# Designing a nanobody against a bacterial L,D-transpeptidase domain protein

The target is a bacterial L,D-TPase catalytic domain-containing protein.

Target sequence: MWTRTRQTALPALLFAGLAACTADPYLEPLPRDDAGNAEASASQSAGQGTDQAEARKALLPRLADKVIVDKGRRQLHLVDDGQVFLTFKVALGSKPSGPKRAEGDGRTPEGSYVLDWRNPDSRFYRSIHISYPSPGDIRRARREGVDPGDNIMIHGLPADFEWMGRSHALTDWTEGCIAVTNEEMDLIWKSVPPGTPIEIRP

Starting nanobody, numbered sequentially along the chain: EVQLVESGGGLVQAGGSLRLFCAASGFTSDSLFTAWLRQAPGKRREWVALIFKNGILDYADSVKDRFTISRDNAKNTVSLQMNSLKPEDTAIYFCARLMRDLRILWGQGTQVTVSS

Computed backbone of the complex, before any changes:
């Protein structure tokens, strides 16, 4: 696939485009993100200021080797070597209990997936694709005669209600995506490279 | 097309009170929240109070304890009781409602002026 052929064409209904969760019409790989300046890291002594600036750039930001979403607690954790180093409150799909089984059911998936692609120019600020449906999800949906859905993302907030900040997560408003604030999305963006596994728990 | 209509604005002395109302023209039953925002002259629009579908409330720090948001589902209205008003509360007050399809409906605003 990838990017450029994408005009239309493509396998999947082209992104069903069903708005609520994320109708991102394309997945854009990261161009080298020089924002690499999520500044979690910045401790330096004066005598090493220049080296610290270089090291700070080289030590930025701590990278996750796994993402864990705890749906019951509405938390998303960035994990490195078994240690959680950032936690965010999230909003989930409007039917937050139980795994997603069908397009339009308002549920957030449960299980193990990969954060495989990301879109820097999303209607929801930025988004990172979760590899739902898995082959198992697809087989189950076929047995049940339903469309499993697609386009499940971790994403920020649209500009029109960025002003809500963290209050957005006082309700589960997505159609199955996992939403954070735009500031939190920036931290996730810098810490979660494509290919990072994600586990979405009940 | 559903529109929101604000009412209840006006001129009031500092220390006074006003109640604003936000009513939907037309039918709208599937909203995620209703909010009050305000825009003072020369400033950005800022949120003031929120009421979510599930009844959770939230307020900006600058109005906490002075303003109370409430909802009447039978009349499909949301109100904002504003007590102990200050000149700094002078602004155009807007209501906004986030729909489940993520469209935001905006009212046209009502002026509140607090004189010292």
């Amino acid at each position: 696939m990838w990017t450029r052929t994408r005009q239309t064409a493509l396998p999947a209904l082209l992104f069903a485009g069903l708005a609520a969760c994320t109708a991102d019409p394309y997945l854009e790989p990261l161009p080298r993100d020089d924002a690499g300046n999520a500044e979690a890291s910045a401790s330096q002594s004066a005598g090493q200021g220049t080296d610290q600036a270089e090291a700070r750039k080289a030590l930025l930001p701590r990278l996750a080797d796994k993402v864990i979403v705890d749906k019951g607690r509405r938390q998303l954790h960035l994990v490195d070597d078994g240690q959680v180093f950032l936690t965010f409150k999230v909003a989930l799909g409007s039917k937050p209990s139980g795994p997603k089984r069908a397009e339009g059911d308002g549920r957030t998936p449960e299980g193990s997936y990969v954060l495989d692609w990301r879109n820097p120019d999303s209607r929801f600020y930025r988004s990172i694709h979760i590899s739902y449906p898995s082959p198992g999800d697809i087989r189950r949906a076929r047995r049940e005669g339903v469309d499993p859905g697609d386009n499940i993302m971790i994403h920020g907030l649209p500009a029109d209600f960025e002003w809500m900040g963290r209050s957005h997560a006082l309700t589960d408003w997505t159609e199955g995506c996992i939403a954070v604030t735009n500031e939190e999305m920036d931290l996730i963006w810098k810490s979660v490279p494509p290919g990072t596994p994600i586990e979405i728990r009940p | 097309e559903v529109q929101l209509v604000e009412s209840g604005g006006g001129l009031v002395q500092a220390g006074g009170s006003l109640r604003l109302f936000c009513a939907a023209s037309g039918f709208t039953s599937d909203s995620l929240f209703t909010a009050w925002l305000r825009q003072a002259p020369g400033k950005r629009r800022e949120w003031v109070a929120l009421i979510f579908k599930n009844g959770i409330l939230d307020y900006a720090d600058s109005v906490k304890d002075r303003f109370t948001i409430s909802r009447d589902n039978a009349k499909n209205t949301v109100s904002l009781q504003m007590n102990s008003l200050k000149p700094e509360d002078t602004a155009i007050y807007f209501c906004a409602r986030l729909m489940r399809d993520l469209r935001i409906l905006w009212g046209q605003g009502t002026q509140v002026t607090v004189s010292s």

All structures and binding effects here are computed predictions, not laboratory measurements.

## 1. Binder position 104

What happens when Ile104 is changed to Thr in CDR3?

Result: The edit is expected to help. The starting design has no reliable modelled pose, whereas this variant places Thr104 against target Asp160 and Phe161. Threonine keeps a methyl group and adds a hydroxyl, which may suit a spot that is part aromatic and part charged. This variant becomes the current lead.

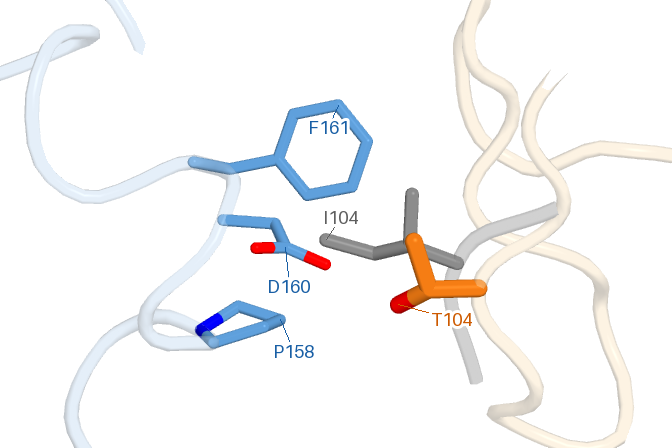
Ile104 to Thr near target Asp160 and Phe161, with the old binder overlaid on the new pose (old side chain gray, new orange, target residues blue). Each close-up shows one of several predicted models, with close polar atoms joined by dashes; the text goes by what most predictions agree on, which may be fewer bonds.

## 2. Binder positions 32 and 98

How does Leu32 to Val in CDR1 fare with Leu98 to Lys in CDR3?

Result: Predicted affinity decreases sharply, and the pose becomes uncertain. In the current lead, Leu32 rests on target Trp173, and Leu98 on target Pro158 and Phe161. Shortening one side chain or bringing a charge against nonpolar rings could each be costly, but their effects cannot be separated. Both leucines stay.

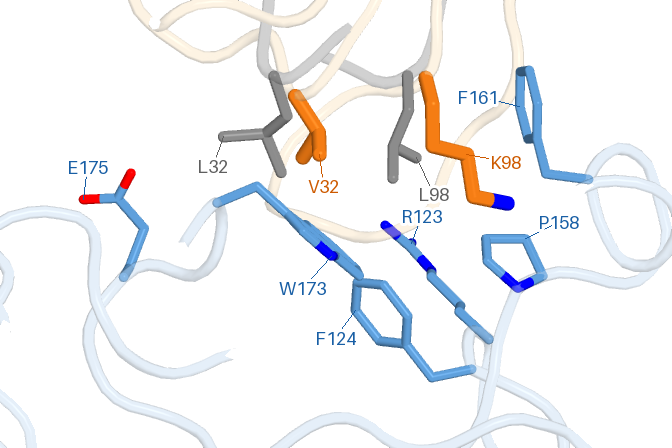
Leu32 to Val and Leu98 to Lys, overlaid on the earlier pose near target Pro158, Phe161 and Trp173.

## 3. Binder positions 97 and 103

What follows from Arg97 to Tyr and Arg103 to Leu, both in CDR3?

Result: The pair is predicted to destabilize the complex greatly, leaving no dependable pose. Arg97 only grazes target Phe161, and Arg103 only grazes target Arg123. Such light contacts do not explain the loss. Neither edit is kept.

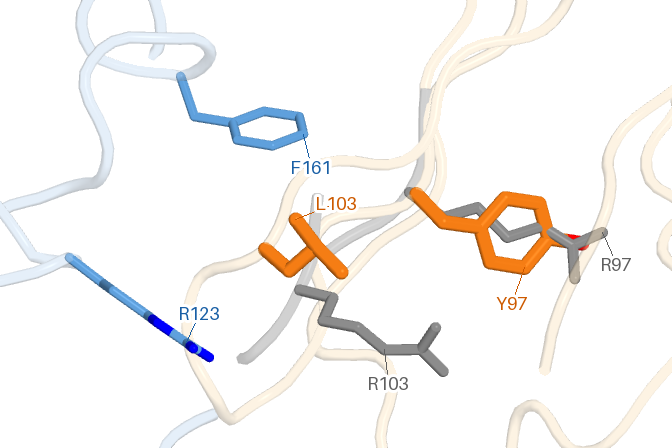
Arg97 to Tyr and Arg103 to Leu, overlaid on the earlier pose near target Arg123 and Phe161.

## 4. Binder position 56

What does Ile56 to Asp do in CDR2?

Result: This variant is expected to be a much weaker binder, and it cannot be placed reliably. Ile56 lies against target Thr171. Aspartate replaces that nonpolar surface with a charge that is probably costly to shield from water. Ile56 stays.

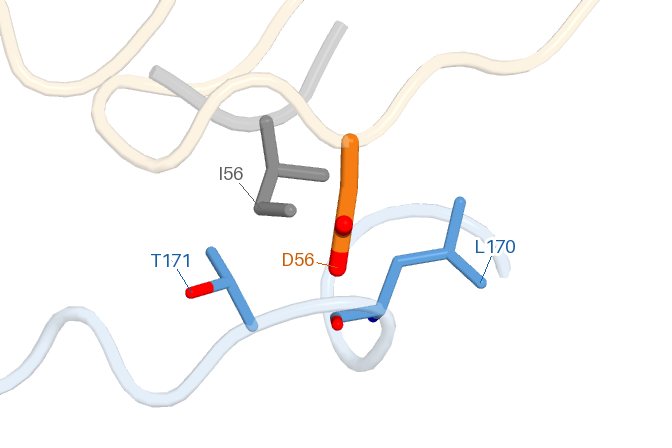
Ile56 to Asp beside target Leu170 and Thr171.

## 5. Binder position 58

How does Asp58 to Trp in CDR2 affect the complex?

Result: It is expected to hurt badly, with no clear pose remaining. Asp58 hydrogen-bonds to Ser167 in a target helix and touches target Leu170. A bulky indole probably cannot reproduce that bond in the same space. The current lead stands.

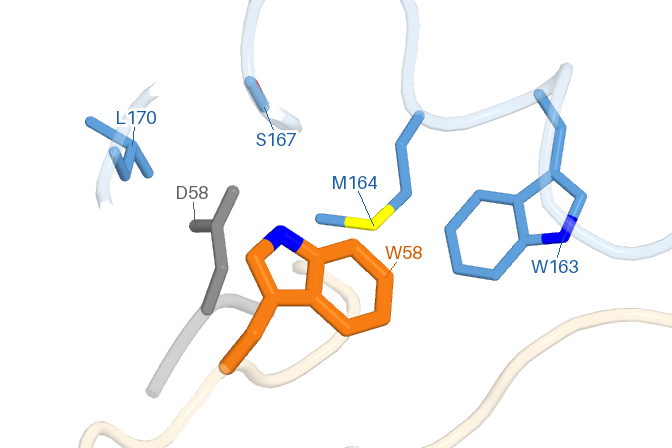
Asp58 to Trp near target Ser167 and Leu170.

## 6. Binder positions 100 and 103

What comes of Arg100 to Lys with Arg103 to His in CDR3?

Result: Predicted affinity decreases, and the pose is no longer well defined. Arg100 forms a salt bridge with target Glu175, while Arg103 just brushes target Arg123. Lysine keeps the charge but lacks arginine's reach and flat guanidinium group. That may matter, although the histidine could also be responsible. Both arginines remain.

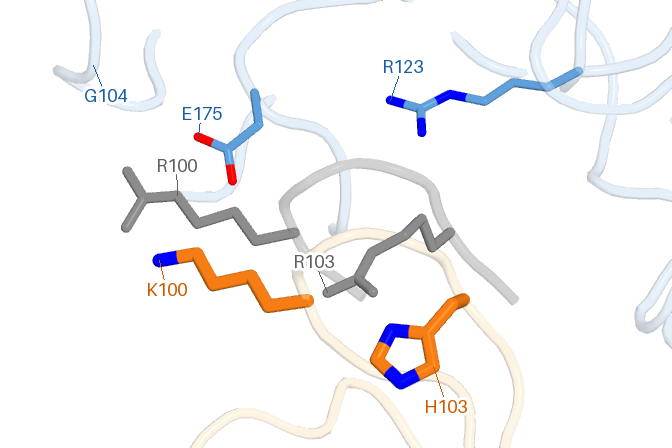
Arg100 to Lys and Arg103 to His near target Arg123 and Glu175.

## 7. Binder positions 50 and 56

How do Leu50 to Ala and Ile56 to Glu act together in CDR2?

Result: A much weaker binder is expected, with no trustworthy pose. Leu50 meets target Met164, and Ile56 meets target Thr171. Alanine may leave a gap, and glutamate puts a charge in place of a nonpolar contact. Either could account for the loss, and both are dropped.

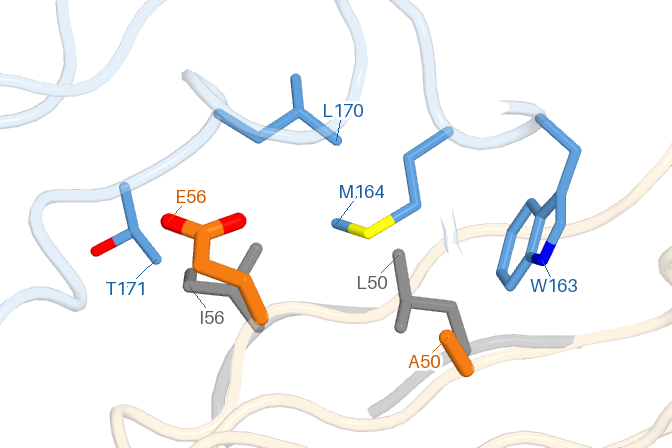
Leu50 to Ala and Ile56 to Glu, overlaid on the earlier pose near target Met164 and Thr171.

## 8. Binder position 56

What is the effect of Ile56 to His?

Result: The edit is predicted to destabilize the complex severely, and the pose is unresolved. Histidine is usually neutral, so charge alone seems not to explain this position. The contact with target Thr171 appears to favor a branched, nonpolar side chain over a polar ring. The current lead is unchanged.

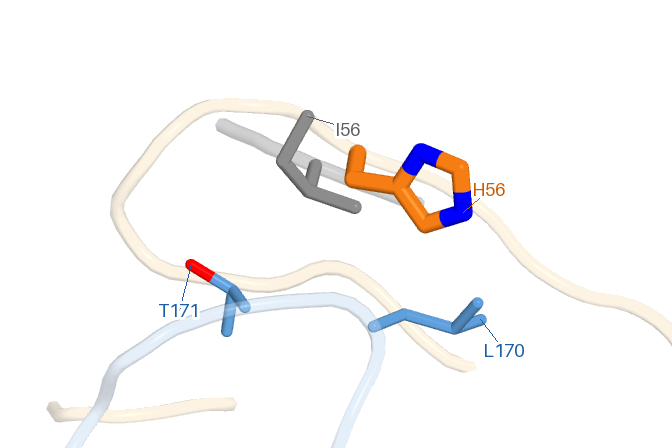
Ile56 to His beside target Leu170 and Thr171.

## 9. Binder positions 52 and 58

What if Phe52 to Thr accompanies Asp58 to Trp in CDR2?

Result: Predicted affinity decreases steeply, and no convincing pose emerges. Phe52 nestles among target Met164, His168, Thr171 and Trp173, a space threonine is probably too small to fill. However, Trp58, which replaces the partner of target Ser167, is already very damaging alone, so the cost of Thr52 is unknown. Neither edit carries forward.

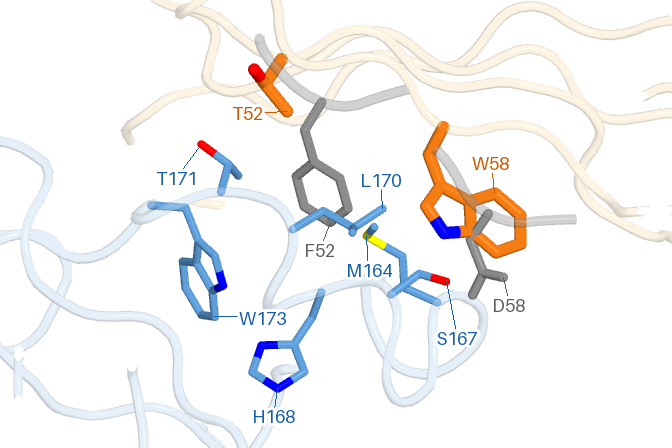
Phe52 to Thr and Asp58 to Trp near target Met164, Ser167, His168, Thr171 and Trp173.

## 10. Binder position 50

How does Leu50 to Asn fare?

Result: It is expected to hurt greatly, leaving the pose in doubt. Asparagine is close to leucine in size, but its polar amide is a poor match for target Met164. This suggests that the position needs nonpolar character. Leu50 is retained.

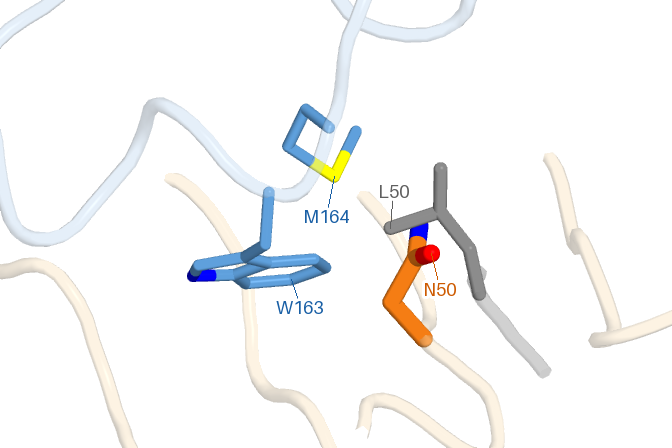
Leu50 to Asn near target Trp163 and Met164.

## 11. Binder position 58

What happens with Asp58 to Glu?

Result: The variant is expected to be a far weaker binder and has no settled pose. The charge is the same, but an extra methylene may push the carboxylate out of position for target Ser167 or crowd target Leu170. Length seems to matter here, and Asp58 stays.

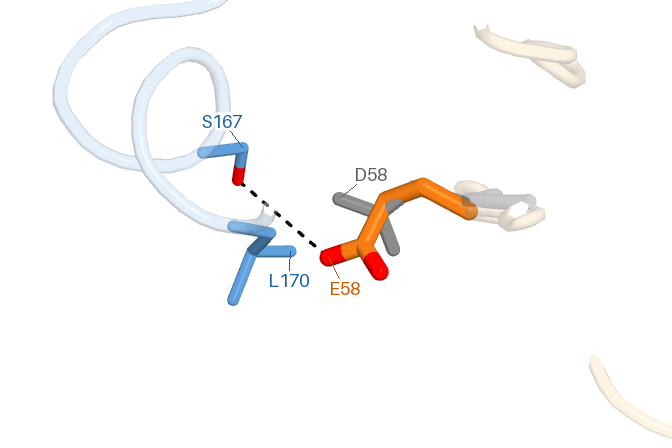
Asp58 to Glu beside target Ser167 and Leu170.

## 12. Binder positions 29 and 58

What does Ser29 to Phe in CDR1 do alongside Asp58 to Tyr?

Result: The combination is predicted to destabilize the complex strongly, and the placement becomes unreliable. Ser29 has no persistent contact with the target. Tyrosine can hydrogen-bond, but its hydroxyl probably reaches too far to replace Asp58 at target Ser167. This variant alone cannot apportion the loss, and it is set aside.

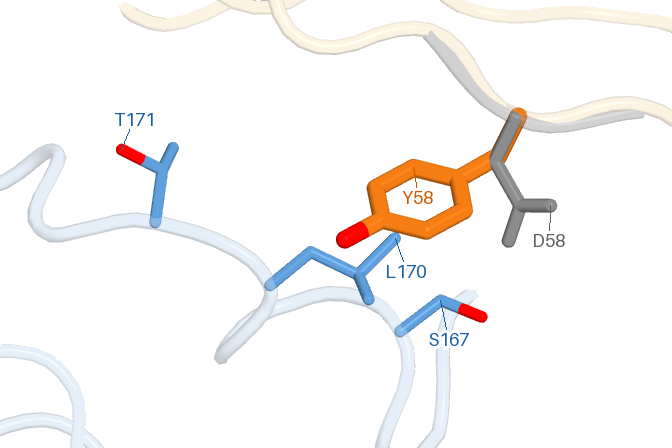
Ser29 to Phe and Asp58 to Tyr, overlaid on the earlier pose, with target Ser167, Leu170 and Thr171.

## 13. Binder position 29

What does Ser29 to Phe do alone?

Result: Predicted affinity decreases and the pose is again uncertain. Since Ser29 makes no steady contact with the target, contacts offer no explanation. The loss is smaller than in variant 12, suggesting that Tyr58 adds harm of its own. The current lead keeps Ser29.

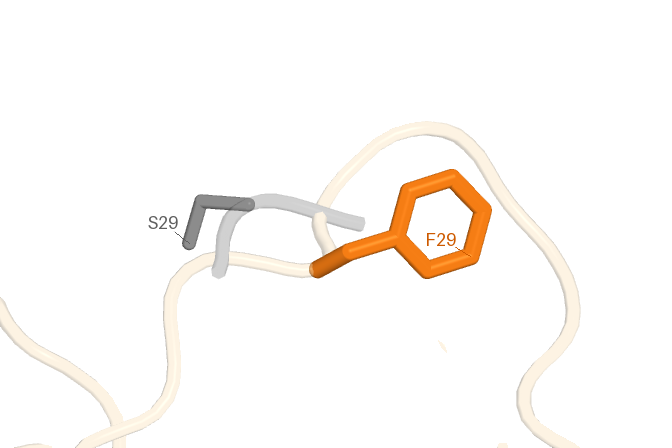
Ser29 to Phe, overlaid on the earlier pose, with no target residue close enough to draw.

## 14. Binder position 102

How does Leu102 to Asp in CDR3 affect binding?

Result: A much stronger binder is expected. Leu102 rests on target Phe124. Asp102 keeps that contact, adds one with target Ala20 and hydrogen-bonds to the backbone of target Cys21. Binder Leu98 also gains a contact with target Trp173. A short polar side chain may anchor CDR3 among these target loops in a way leucine cannot. This variant is now the current lead.

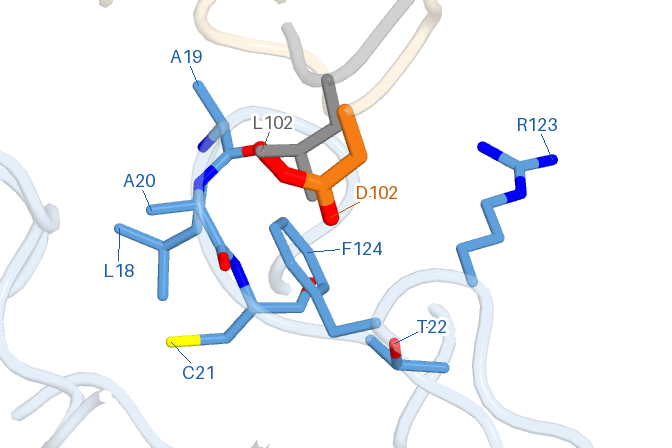
Leu102 to Asp near target Ala20, Cys21 and Phe124.

## 15. Binder position 50

What follows from Leu50 to Tyr?

Result: Predicted affinity decreases greatly. Tyr50 keeps the contact with target Met164 and adds target Trp163, but three other binder residues lose theirs: Phe33 with target Trp173, Leu37 with target Trp163, and Asn54 with target Thr171. The larger ring probably props the surfaces apart, so a local gain costs packing elsewhere. Leu50 stays.

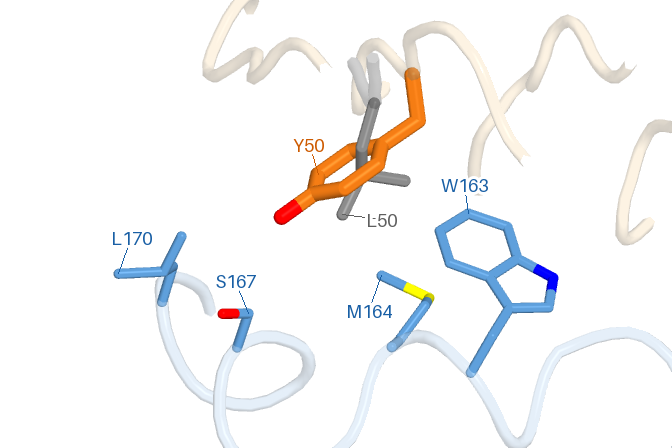
Leu50 to Tyr near target Trp163 and Met164.

## 16. Binder position 100

What is the effect of Arg100 to Leu?

Result: The edit is expected to hurt. Leu100 still touches target Glu175 but cannot form the salt bridge, which probably explains the loss. Arg100 remains in the current lead.

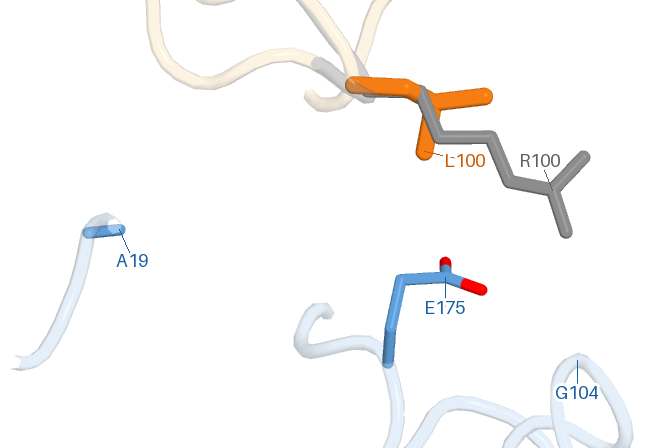
Arg100 to Leu near target Gly104 and Glu175.

## 17. Binder positions 29 and 56

How does Ser29 to Pro fare with Ile56 to Val?

Result: Together they are predicted to stabilize the complex. Pro29, like serine, makes no lasting contact with the target, and Val56 preserves the packing on target Thr171. Proline might stiffen CDR1, and valine remains branched and nonpolar, but the contacts do not explain the gain and neither edit can be credited alone. Both join the current lead.

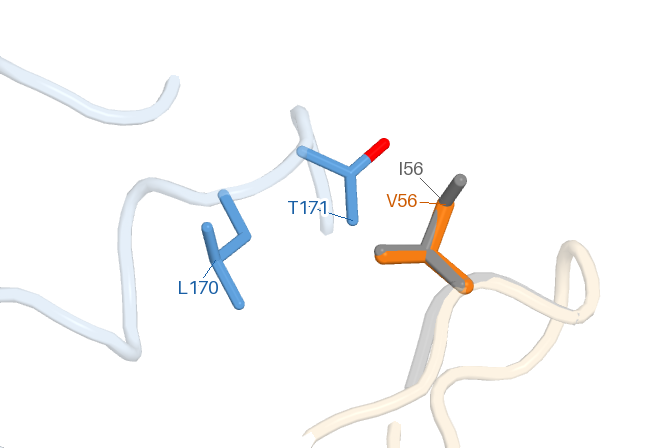
Ile56 to Val beside target Leu170 and Thr171.

## 18. Binder position 32

What happens when Leu32 is changed to Lys?

Result: Predicted affinity increases. Lys32 lies against target Trp173 as leucine does, plausibly using its hydrocarbon stem while its charged tip stays in water. Elsewhere, binder Leu50 gains a contact with target Trp163, and binder Arg100 a hydrogen bond to the backbone of target Gly104. The benefit may therefore come from a small resettling of the interface. The edit is kept.

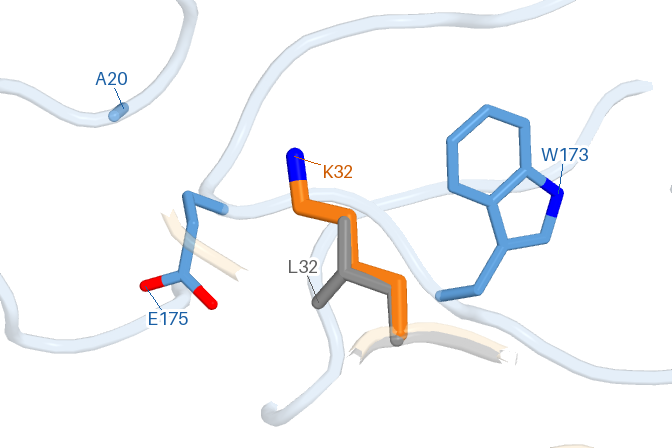
Leu32 to Lys near target Trp173 and Glu175, with the old binder overlaid on the new pose.

## What the target wants from a binder

Variant 18 is the best design overall, carrying Ser29 to Pro, Leu32 to Lys, Ile56 to Val, Leu102 to Asp and Ile104 to Thr. It has a confidently modelled interface and is expected to be a much stronger binder than the start.

Final sequence: EVQLVESGGGLVQAGGSLRLFCAASGFTPDSKFTAWLRQAPGKRREWVALIFKNGVLDYADSVKDRFTISRDNAKNTVSLQMNSLKPEDTAIYFCARLMRDDRTLWGQGTQVTVSS

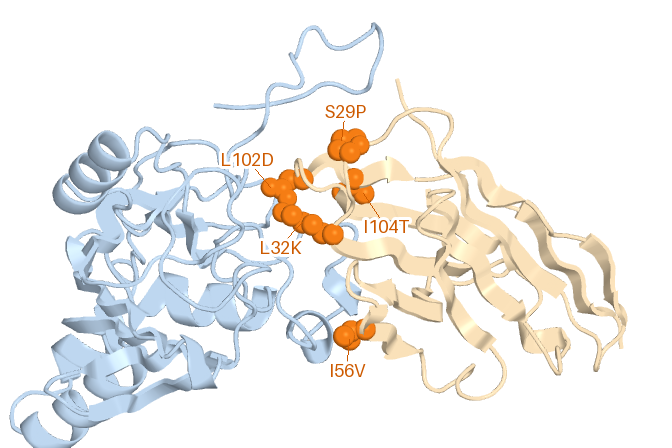
The whole final complex, with the target pale blue, the binder pale orange and the changed side chains as orange spheres.

The predictions favor a close nonpolar fit over target Phe161, Trp163, Met164 and Trp173. Binder Phe33, Leu50, Phe52 and Leu98 carry much of this packing, supported by Lys32, Ala35, Ala96 and framework Leu37 and Trp47. Position 50 appears to need leucine's moderate size and nonpolar character, and position 56 a branched aliphatic side chain against target Thr171.

Around this core, the predictions favor precisely placed polar groups: binder Asp58 for target Ser167, Arg100 for target Glu175 and Gly104, and Thr104 beside target Asp160 and Phe161. Binder Asn54 and Trp106 hydrogen-bond to target Thr171 and Asp160, respectively. Aspartate is preferred over leucine at binder position 102, although in the final model it packs on target Phe124 and makes a backbone hydrogen bond with target Arg123, without the earlier bond to target Cys21.

In the binder, the predictions disfavor polar or bulky residues at 50, charged or polar ones at 56, anything longer than aspartate at 58, loss of the charge at 100, and phenylalanine at 29.